Side-chain changes in a nanobody designed against a cyanobacterial DUF1822 family protein

The target is a DUF1822 family protein from Cyanophyceae, or possibly one domain of it: MRSREIKDDIIERAKKITLGLSADSQQVDLVVSQWLAENQEVGFLFQVHPTKDNEFLPLGLKLKVMLESDSEEVEAQEADSWIQIALTELPGKLVTVKISLYDESVTEGFVA

The starting nanobody, numbered sequentially along its chain, is: EVQLVESGGGLVEAGGSLRLSCVASGLTSGIYVMAWFRQVPGQEREFVSHISWPNGGTYYADSVKGRFTISRDNAKNAMYLQMNELKPDDTAVYYCAASLDRYHGNPLPEYYDFWGQGTQVTVSS

This is the structural model for those sequences.
């Protein structure tokens, strides 16, 4: 059994995320890829990219993925062009994604 | 423990195309990012493009955007760089690089754990 298998049918969605008020706001792109993984699980890749006006992510930006009893988090470091978290989950389970910078955050929910 | 081997370099006239290949072997299950860099003698290695595993998300330096395309073939543990509309300024040794960092991608050479020995690309006018 391969530890990682990608099927041809990857669904990719992108959403612009705005953190903060318009005068001081920061924008990043959340890209979500979803596919059927081995063992009938659903694969997810959550990526955060800078907008075209910025080559790097804001320092300290966090991407957090939350499952029922588990979570995983990554914080953007200096010179990061993107950050990501990949996982698989059982169909029907909730996967919650939080993108935050300082006191600002946006949360998105996905059903595997 | 990871070995990267580039191929496909050569001499080509300006405006032409080349396709570079990089085959990874060894303990490749921990690779999350692969990249192309290039280097002209006397200069630091320059980021060209990288691609993430497993979905193939890609990122390009501005100098090659629209002309170069990075891709990969999971079954062959291979990464490719299709280089079109080549210019003399693209002349360099091209290096394949790989990272074990599952969370981050960036254009800095020190972020990459494994490197190939390079393949020469020469673009003449």
């Amino acid at each position: 059994m391969r530890s990682r298998e990608i099927k041809d049918d990857i669904i990719e969605r992108a959403k612009k995320i705005t953190l903060g008020l318009s005068a001081d706001s920061q924008q990043v792109d959340l890209v979500v890829s979803q596919w059927l993984a081995e063992n009938q699980e659903v694969g997810f890749l959550f990526q955060v990219h800078p907008t075209k006006d910025n080559e790097f992510l804001p320092l300290g930006l966090k991407l957090k993925v939350m499952l029922e009893s588990d979570s995983e988090e990554v914080e953007a470091q200096e010179a990061d062009s993107w950050i990501q978290i990949a996982l698989t989950e059982l169909p029907g389970k909730l996967v919650t994604v939080k993108i935050s910078l300082y006191d600002e955050s946006v949360t998105e929910g996905f059903v595997a | 423990e990871v070995q990267l081997v580039e191929s496909g370099g050569g001499l080509v006239e300006a405006g032409g195309s080349l396709r570079l290949s990089c085959v990874a072997s060894g303990l490749t299950s921990g690779i999350y990012v692969m990249a192309w860099f290039r280097q002209v003698p006397g200069q630091e290695r320059e980021f060209v493009s990288h691609i993430s595993w497993p979905n193939g998300g890609t990122y390009y330096a501005d100098s090659v955007k629209g002309r170069f395309t990075i891709s990969r073939d999971n079954a062959k543990n291979a990464m490719y760089l299709q280089m079109n509309e080549l210019k003399p300024d693209d002349t360099a040794v091209y290096y394949c690089a790989a990272s074990l960092d599952r969370y981050h991608g960036n254009p800095l050479p020190e972020y990459y754990d494994f490197w190939g020995q390079g393949t020469q690309v020469t673009v003449s006018s």

All structures are computer models, and the effects on binding are predicted from them, not measured.

(1) The first candidate has phenylalanine in place of the binder's Tyr32, a CDR1 residue that only grazes target Gln84. Predicted binding holds steady. Phe32 makes no lasting contact, so the hydroxyl appears dispensable. The starting sequence remains the working design.

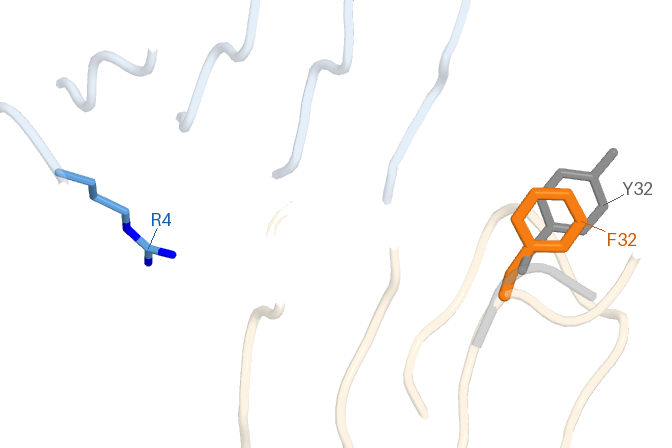
Phenylalanine in place of Tyr32 near target Arg4, with the old side chain gray, the new one orange and target residues blue. Dashes in these pictures mark polar contacts in a single prediction; a bond that most other predictions lack is treated as absent in the text.

(2) In CDR3, aspartate replaces Gly105, whose backbone hydrogen-bonds to that of target Ser81 and Trp82, and alanine replaces Tyr111, which hydrogen-bonds to target Gln77. The model suggests far lower affinity, and both changes are dropped. No reliable complex emerges. A negative charge near target Asp80 and the removal of the tyrosine's bonding group are both plausible causes.

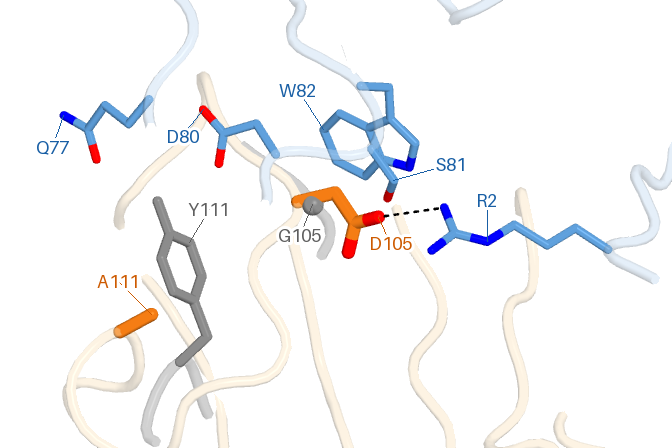
Aspartate at 105 and alanine at 111, with target Gln77, Asp80, Ser81 and Trp82.

(3) Consider aspartate in place of both Tyr59 and Gly105, histidine in place of Tyr103 and leucine in place of His104. Tyr59, in CDR2, meets target Glu55 and Ser81; the others run along the target from Glu72 to Ile85. The set greatly worsens predicted binding and is discarded. The binder cannot be placed with confidence, and the loss cannot be traced to any one change.

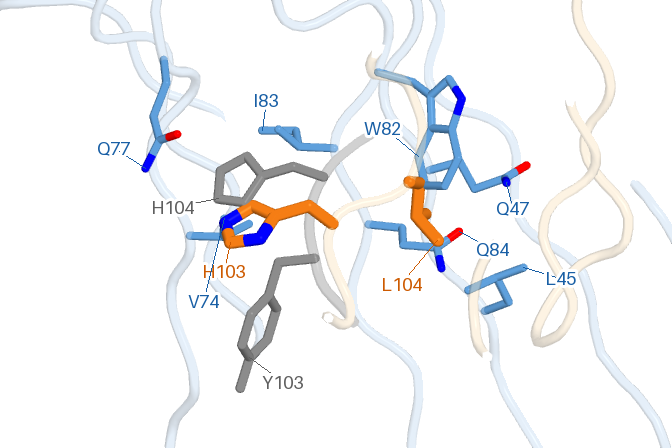
Leucine at 104 and histidine at 103, overlaid on the earlier pose, with target Val74, Gln77, Trp82 and Gln84.

(4) Glutamine replaces CDR2 Ser52, which hydrogen-bonds to target Gln47 and rests against Trp82, while glutamate replaces the backbone-paired Gly105. Following these changes, the modelled complex shows impaired binding, and neither is kept. Glu105 preserves the backbone pairing, but the binder shifts, Gln52 lacks the bond to Gln47, and Tyr103 leaves target Ile85. The longer side chains may need more room than the original pose offers.

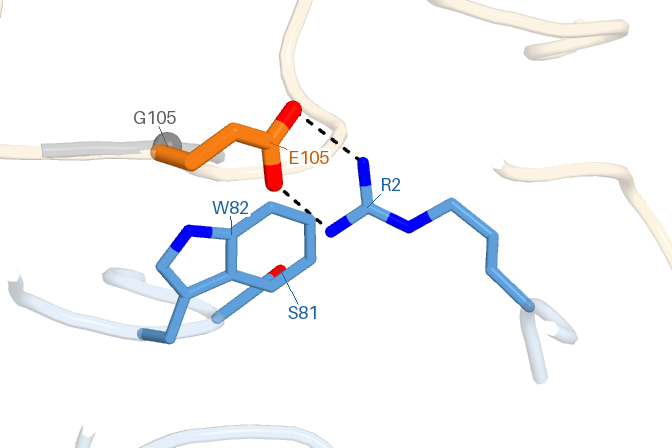
Glutamate in place of Gly105, with target Arg2, Ser81 and Trp82.

(5) Lysine replaces Arg102, which forms a salt bridge with target Glu72 and a backbone hydrogen bond to Gln84. Asparagine replaces His104, which lies against target Val74 and Gln77 and bonds to Asp80. This candidate is a weaker predicted binder than the working design and is set aside. The salt bridge and the Asp80 bond survive, but position 102 loses Gln84 and Asn104 reaches neither Val74 nor Gln77, suggesting that the ring's breadth matters.

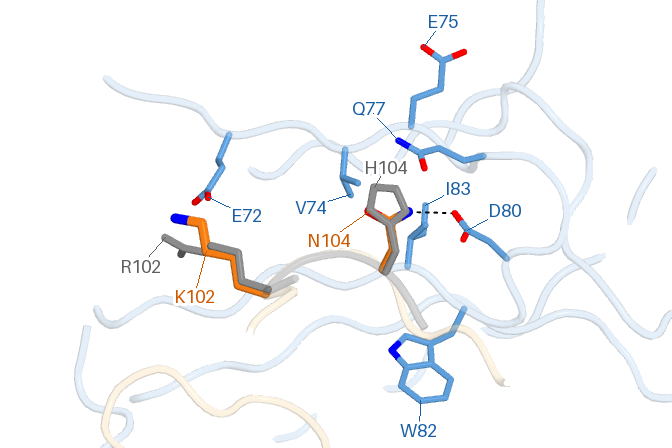
Asparagine at 104 and lysine at 102, with target Glu72, Val74, Gln77 and Asp80.

(6) Valine replaces CDR2 Pro54, which sits on a hydrophobic patch of target Ile6, Trp35 and Leu45, and aspartate replaces Gly105 beside target Ser81 and Trp82. The pair seems to hurt predicted binding badly and is rejected. No dependable pose is found. Asp105 is common to every such collapse so far, so valine is not necessarily responsible.

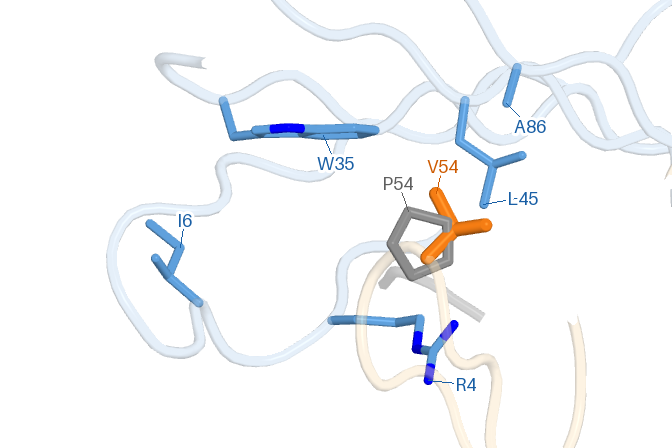
Valine in place of Pro54, with target Ile6, Trp35 and Leu45.

(7) This candidate tries isoleucine in place of Tyr32, at the fringe near target Gln84, and glycine in place of Pro54 on the hydrophobic patch. Predicted binding drops steeply, and the working design stands. The model settles on no clear arrangement. Glycine would uncover the patch and loosen the loop, although Ile32 may share the blame.

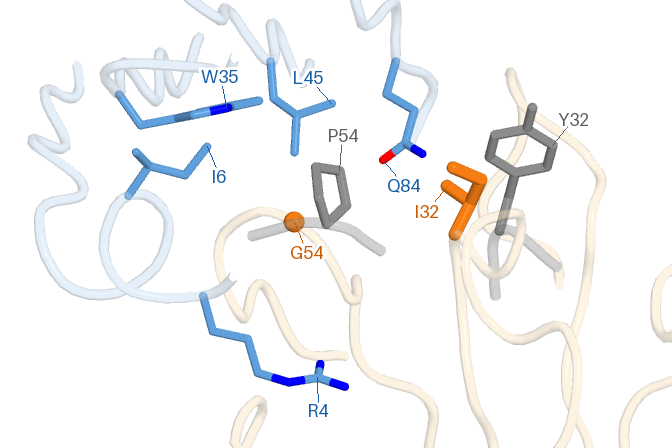
Glycine at 54 and isoleucine at 32, with target Ile6, Trp35, Leu45 and Gln84.

(8) Tyrosines replace two CDR2 residues: Ser52, bonded to target Gln47, and Gly57, which just brushes it. The model suggests lower affinity than before, so neither is retained. Tyr52 meets target Ala86 and Tyr57 meets Leu45, but the binder moves, separating its Val33 from Trp82, Pro54 from Trp35 and Tyr59 from Glu55. The rings apparently find room at the expense of established contacts.

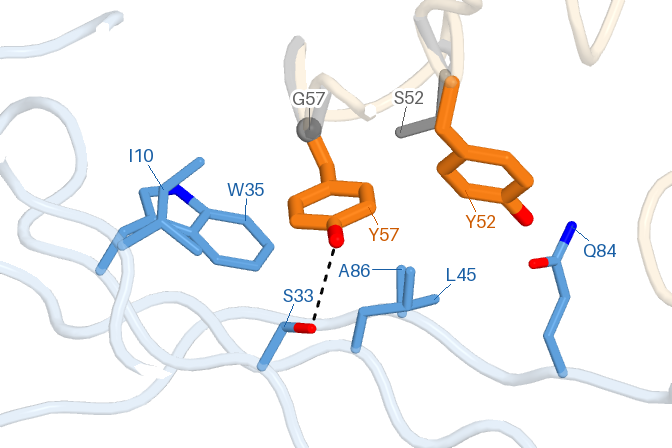
Tyrosines at 52 and 57, with the old binder overlaid on the new pose, beside target Trp35, Leu45 and Ala86.

(9) Consider histidine in place of the peripheral Tyr32, tyrosine in place of the Gln47-bonded Ser52, serine in place of the backbone-paired Gly105, and methionine in place of Leu108, which touches target Ala79. Together they worsen predicted binding and are abandoned. Ser105 keeps the pairing and adds a bond to target Trp82, while Met108 still touches Ala79. As in candidate 8, however, Gln47 loses its bond to position 52, Val33 leaves Trp82 and Pro54 leaves Trp35, which implicates the shared Tyr52.

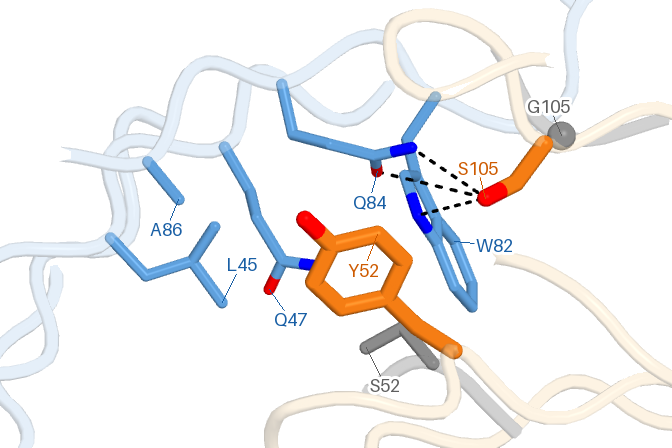
Serine at 105 and tyrosine at 52, with target Leu45, Gln47, Trp82 and Gln84.

(10) Leucine replaces Tyr59, alanine replaces Gly105, and phenylalanines replace Tyr103 and Leu108. The original residues contact, among others, target Glu55, Trp82, Glu72 and Ala79, respectively. After these changes the computed complex shows severely impaired binding, and none is kept. Its geometry is too uncertain to interpret, though Phe103 necessarily lacks the hydroxyl that could bond to Glu72.

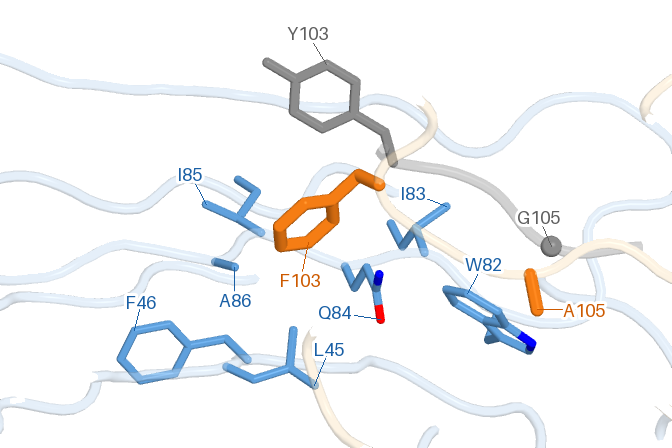
Phenylalanine at 103 and alanine at 105, overlaid on the earlier pose, with target Trp82, Gln84 and Ile85.

(11) Threonine replaces CDR1 Val33, which leans on target Trp82. The candidate is an equivalent binder in the model, and the working design is unchanged. Thr33 only skims Trp82 and Gln84; Asn106 gains a bond to the backbone of target Ala79, while Arg102 loses its bond to Gln84. Threonine's similar shape probably makes it tolerable.

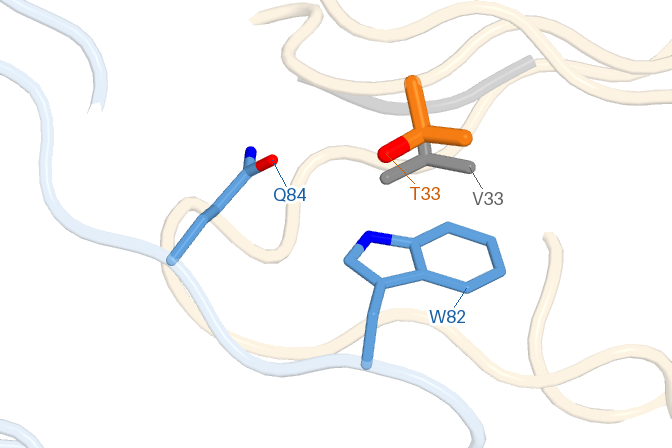
Threonine in place of Val33, with target Trp82 and Gln84.

(12) Serine replaces CDR1 Gly30, which has no persistent contact, and isoleucine replaces Pro54 against target Ile6, Trp35 and Leu45. The pair seems to help predicted binding and enters the working design. Ile54 retains Trp35 and Leu45 and exchanges Ile6 for Arg4, which Ser30 touches lightly. In CDR3, Asn106 gains a bond to the backbone of target Glu78, and Pro107 meets Ala79. A larger hydrophobic side chain plausibly covers the patch better, but its effect is not separated from serine's.

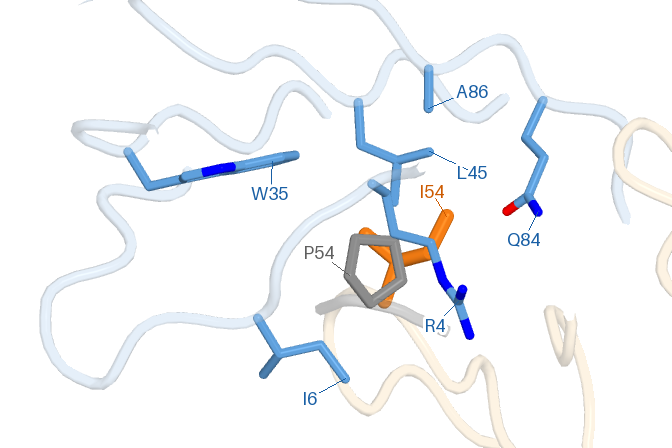
Isoleucine in place of Pro54, with target Arg4, Ile6, Trp35 and Leu45.

(13) The next candidate tries methionine in place of Asn55, histidine in place of Tyr103, leucine in place of Asn106 and phenylalanine in place of Leu108. Asn55 bonds to target Glu12, Ser33 and Gln47, Tyr103 to Glu72 and Gln84, and Asn106 to Glu78 and Asp80; Leu108 touches Ala79. Predicted binding falls sharply, and the changes are discarded. No credible pose results, perhaps because nonpolar side chains cannot supply the asparagines' hydrogen bonds.

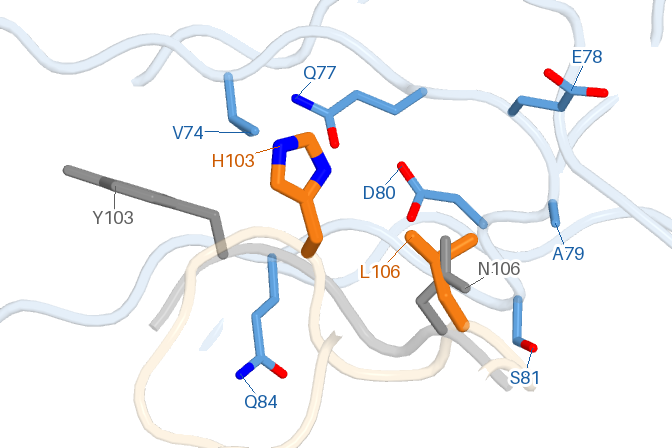
Histidine at 103 and leucine at 106, overlaid on the earlier pose, with target Val74, Glu78, Asp80 and Gln84.

(14) Phenylalanine replaces Tyr32, now against target Arg4; threonine replaces Val33, against Trp82; isoleucine replaces Gly57, which grazes Trp82; and alanine replaces Arg102, salt-bridged to Glu72. The model suggests far higher affinity, and all are carried forward. Ile57 reaches target Val31 and His49, and Tyr59 gains contact with Pro50 and bonds to His49 and the Ser81 backbone. Ala102 gives up the salt bridge but keeps the backbone bond to Gln84. Phe32 and Thr33 retain their partners and were each neutral earlier, so the gain probably comes from Ile57, Ala102 or both.

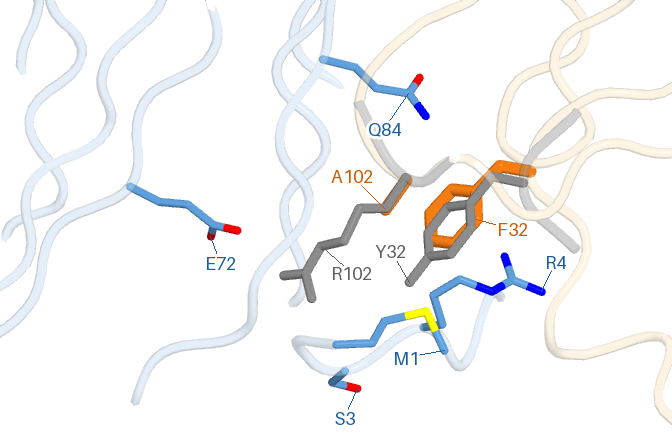
Alanine at 102 and phenylalanine at 32, with target Arg4, Glu72 and Gln84.

(15) Consider tyrosine in place of Ile51, valine in place of Ala102, threonine in place of Asn106 and histidine in place of Tyr111. Ile51, in CDR2, scarcely meets target Trp82, while the others bond to Gln84, to Glu78 and Asp80, and to Gln77, respectively. The combination greatly worsens predicted binding and is not adopted. No trustworthy complex is obtained; the shorter side chains at 106 and 111 may fall short of their partners.

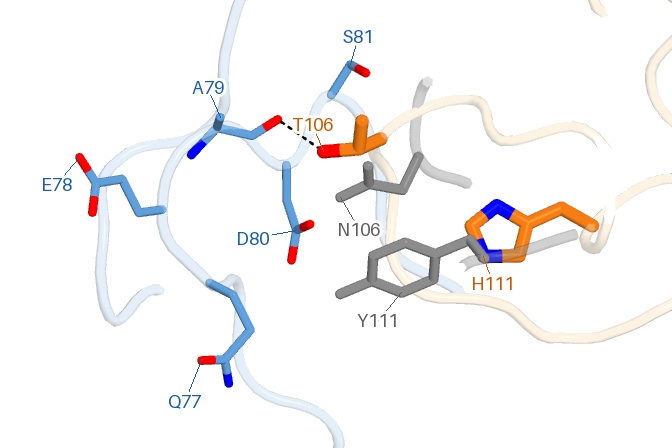
Threonine at 106 and histidine at 111, with target Gln77, Glu78 and Asp80.

(16) Tryptophan replaces Tyr59, which contacts target His49, Pro50, Ser81 and Trp82, and alanine replaces Asn106, bonded to Glu78 and Asp80. Following these changes, the modelled complex binds far more weakly, and both are rejected. Trp59 lies against target Asn54 and Ser81 without the tyrosine's hydrogen bonds, Ala106 hardly reaches the target, and Ser52 loses Gln47. A new salt bridge from framework Lys65 to target Asp53 apparently cannot compensate.

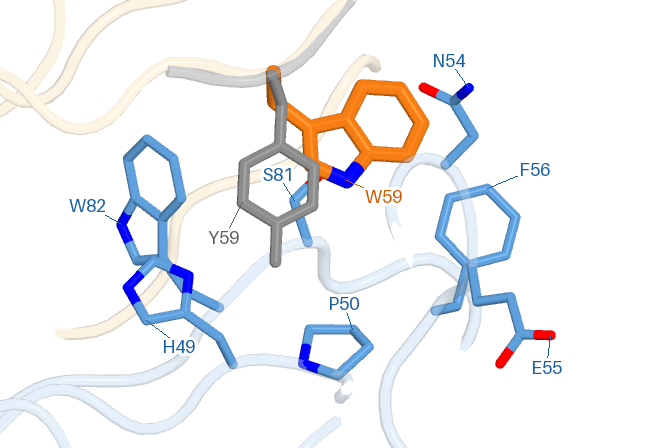
Tryptophan in place of Tyr59, with target His49, Pro50, Asn54, Ser81 and Trp82.

(17) Alanine replaces CDR2 Thr58, which has no regular contact with the target. The candidate is a stronger predicted binder than the working design and supersedes it. Ala58 makes no contact either. Framework Asp62 no longer lies close to the like-charged target Glu55, and Asn106 meets Ala79, but Asn55 loses its bond to Ser33 and Tyr59 its bond to the Ser81 backbone. The benefit seems indirect, and the contacts do not clearly explain it.

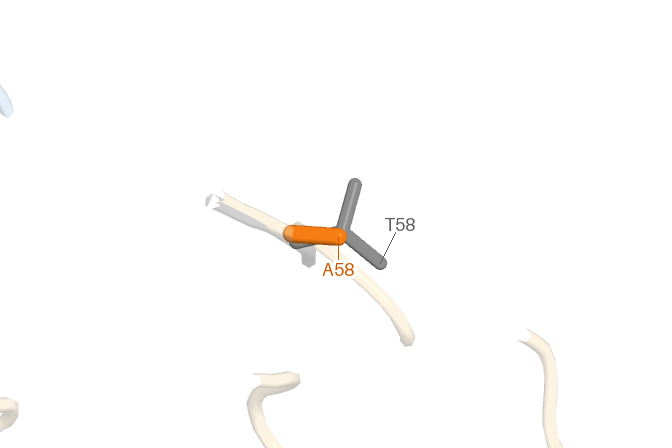
Alanine in place of Thr58, with no target residue close enough to be drawn.

The best design overall combines Ser30, Phe32, Thr33, Ile54, Ile57, Ala58 and Ala102, and is predicted, with a confidently modelled interface, to bind far better than the start: EVQLVESGGGLVEAGGSLRLSCVASGLTSSIFTMAWFRQVPGQEREFVSHISWINGIAYYADSVKGRFTISRDNAKNAMYLQMNELKPDDTAVYYCAASLDAYHGNPLPEYYDFWGQGTQVTVSS

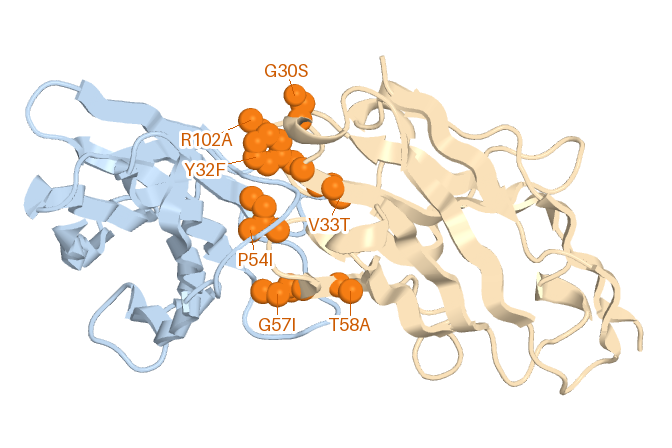
The final complex, with the target pale blue, the binder pale orange and side chains that differ from the start as orange spheres.

The predictions favor a CDR3 that pairs its backbone with target Ser81, Trp82 and Gln84. They favor glycine at binder position 105, tyrosine at 103 for Glu72, Val74 and Ile85, histidine at 104 and asparagine at 106 around Asp80, and tyrosine at 111 for Gln77. Alanine suffices at 102, where the salt bridge appears unnecessary.

In CDR2, they favor isoleucine at 54 against target Trp35 and Leu45, isoleucine at 57 against Val31 and His49, a small hydrogen-bonding serine at 52 and asparagine at 55 for Gln47, tyrosine at 59 for His49 and Trp82, and alanine at 58. CDR1 accepts conservative changes at 32 and 33.

The predictions disfavor bulk at 52, glycine at 54, any tested side chain at 105, especially aspartate, and loss of the hydrogen-bonding groups at 59, 103, 106 and 111. Most of these preferences are inferred from changes made together, so they are less certain for single residues than for the combinations tested.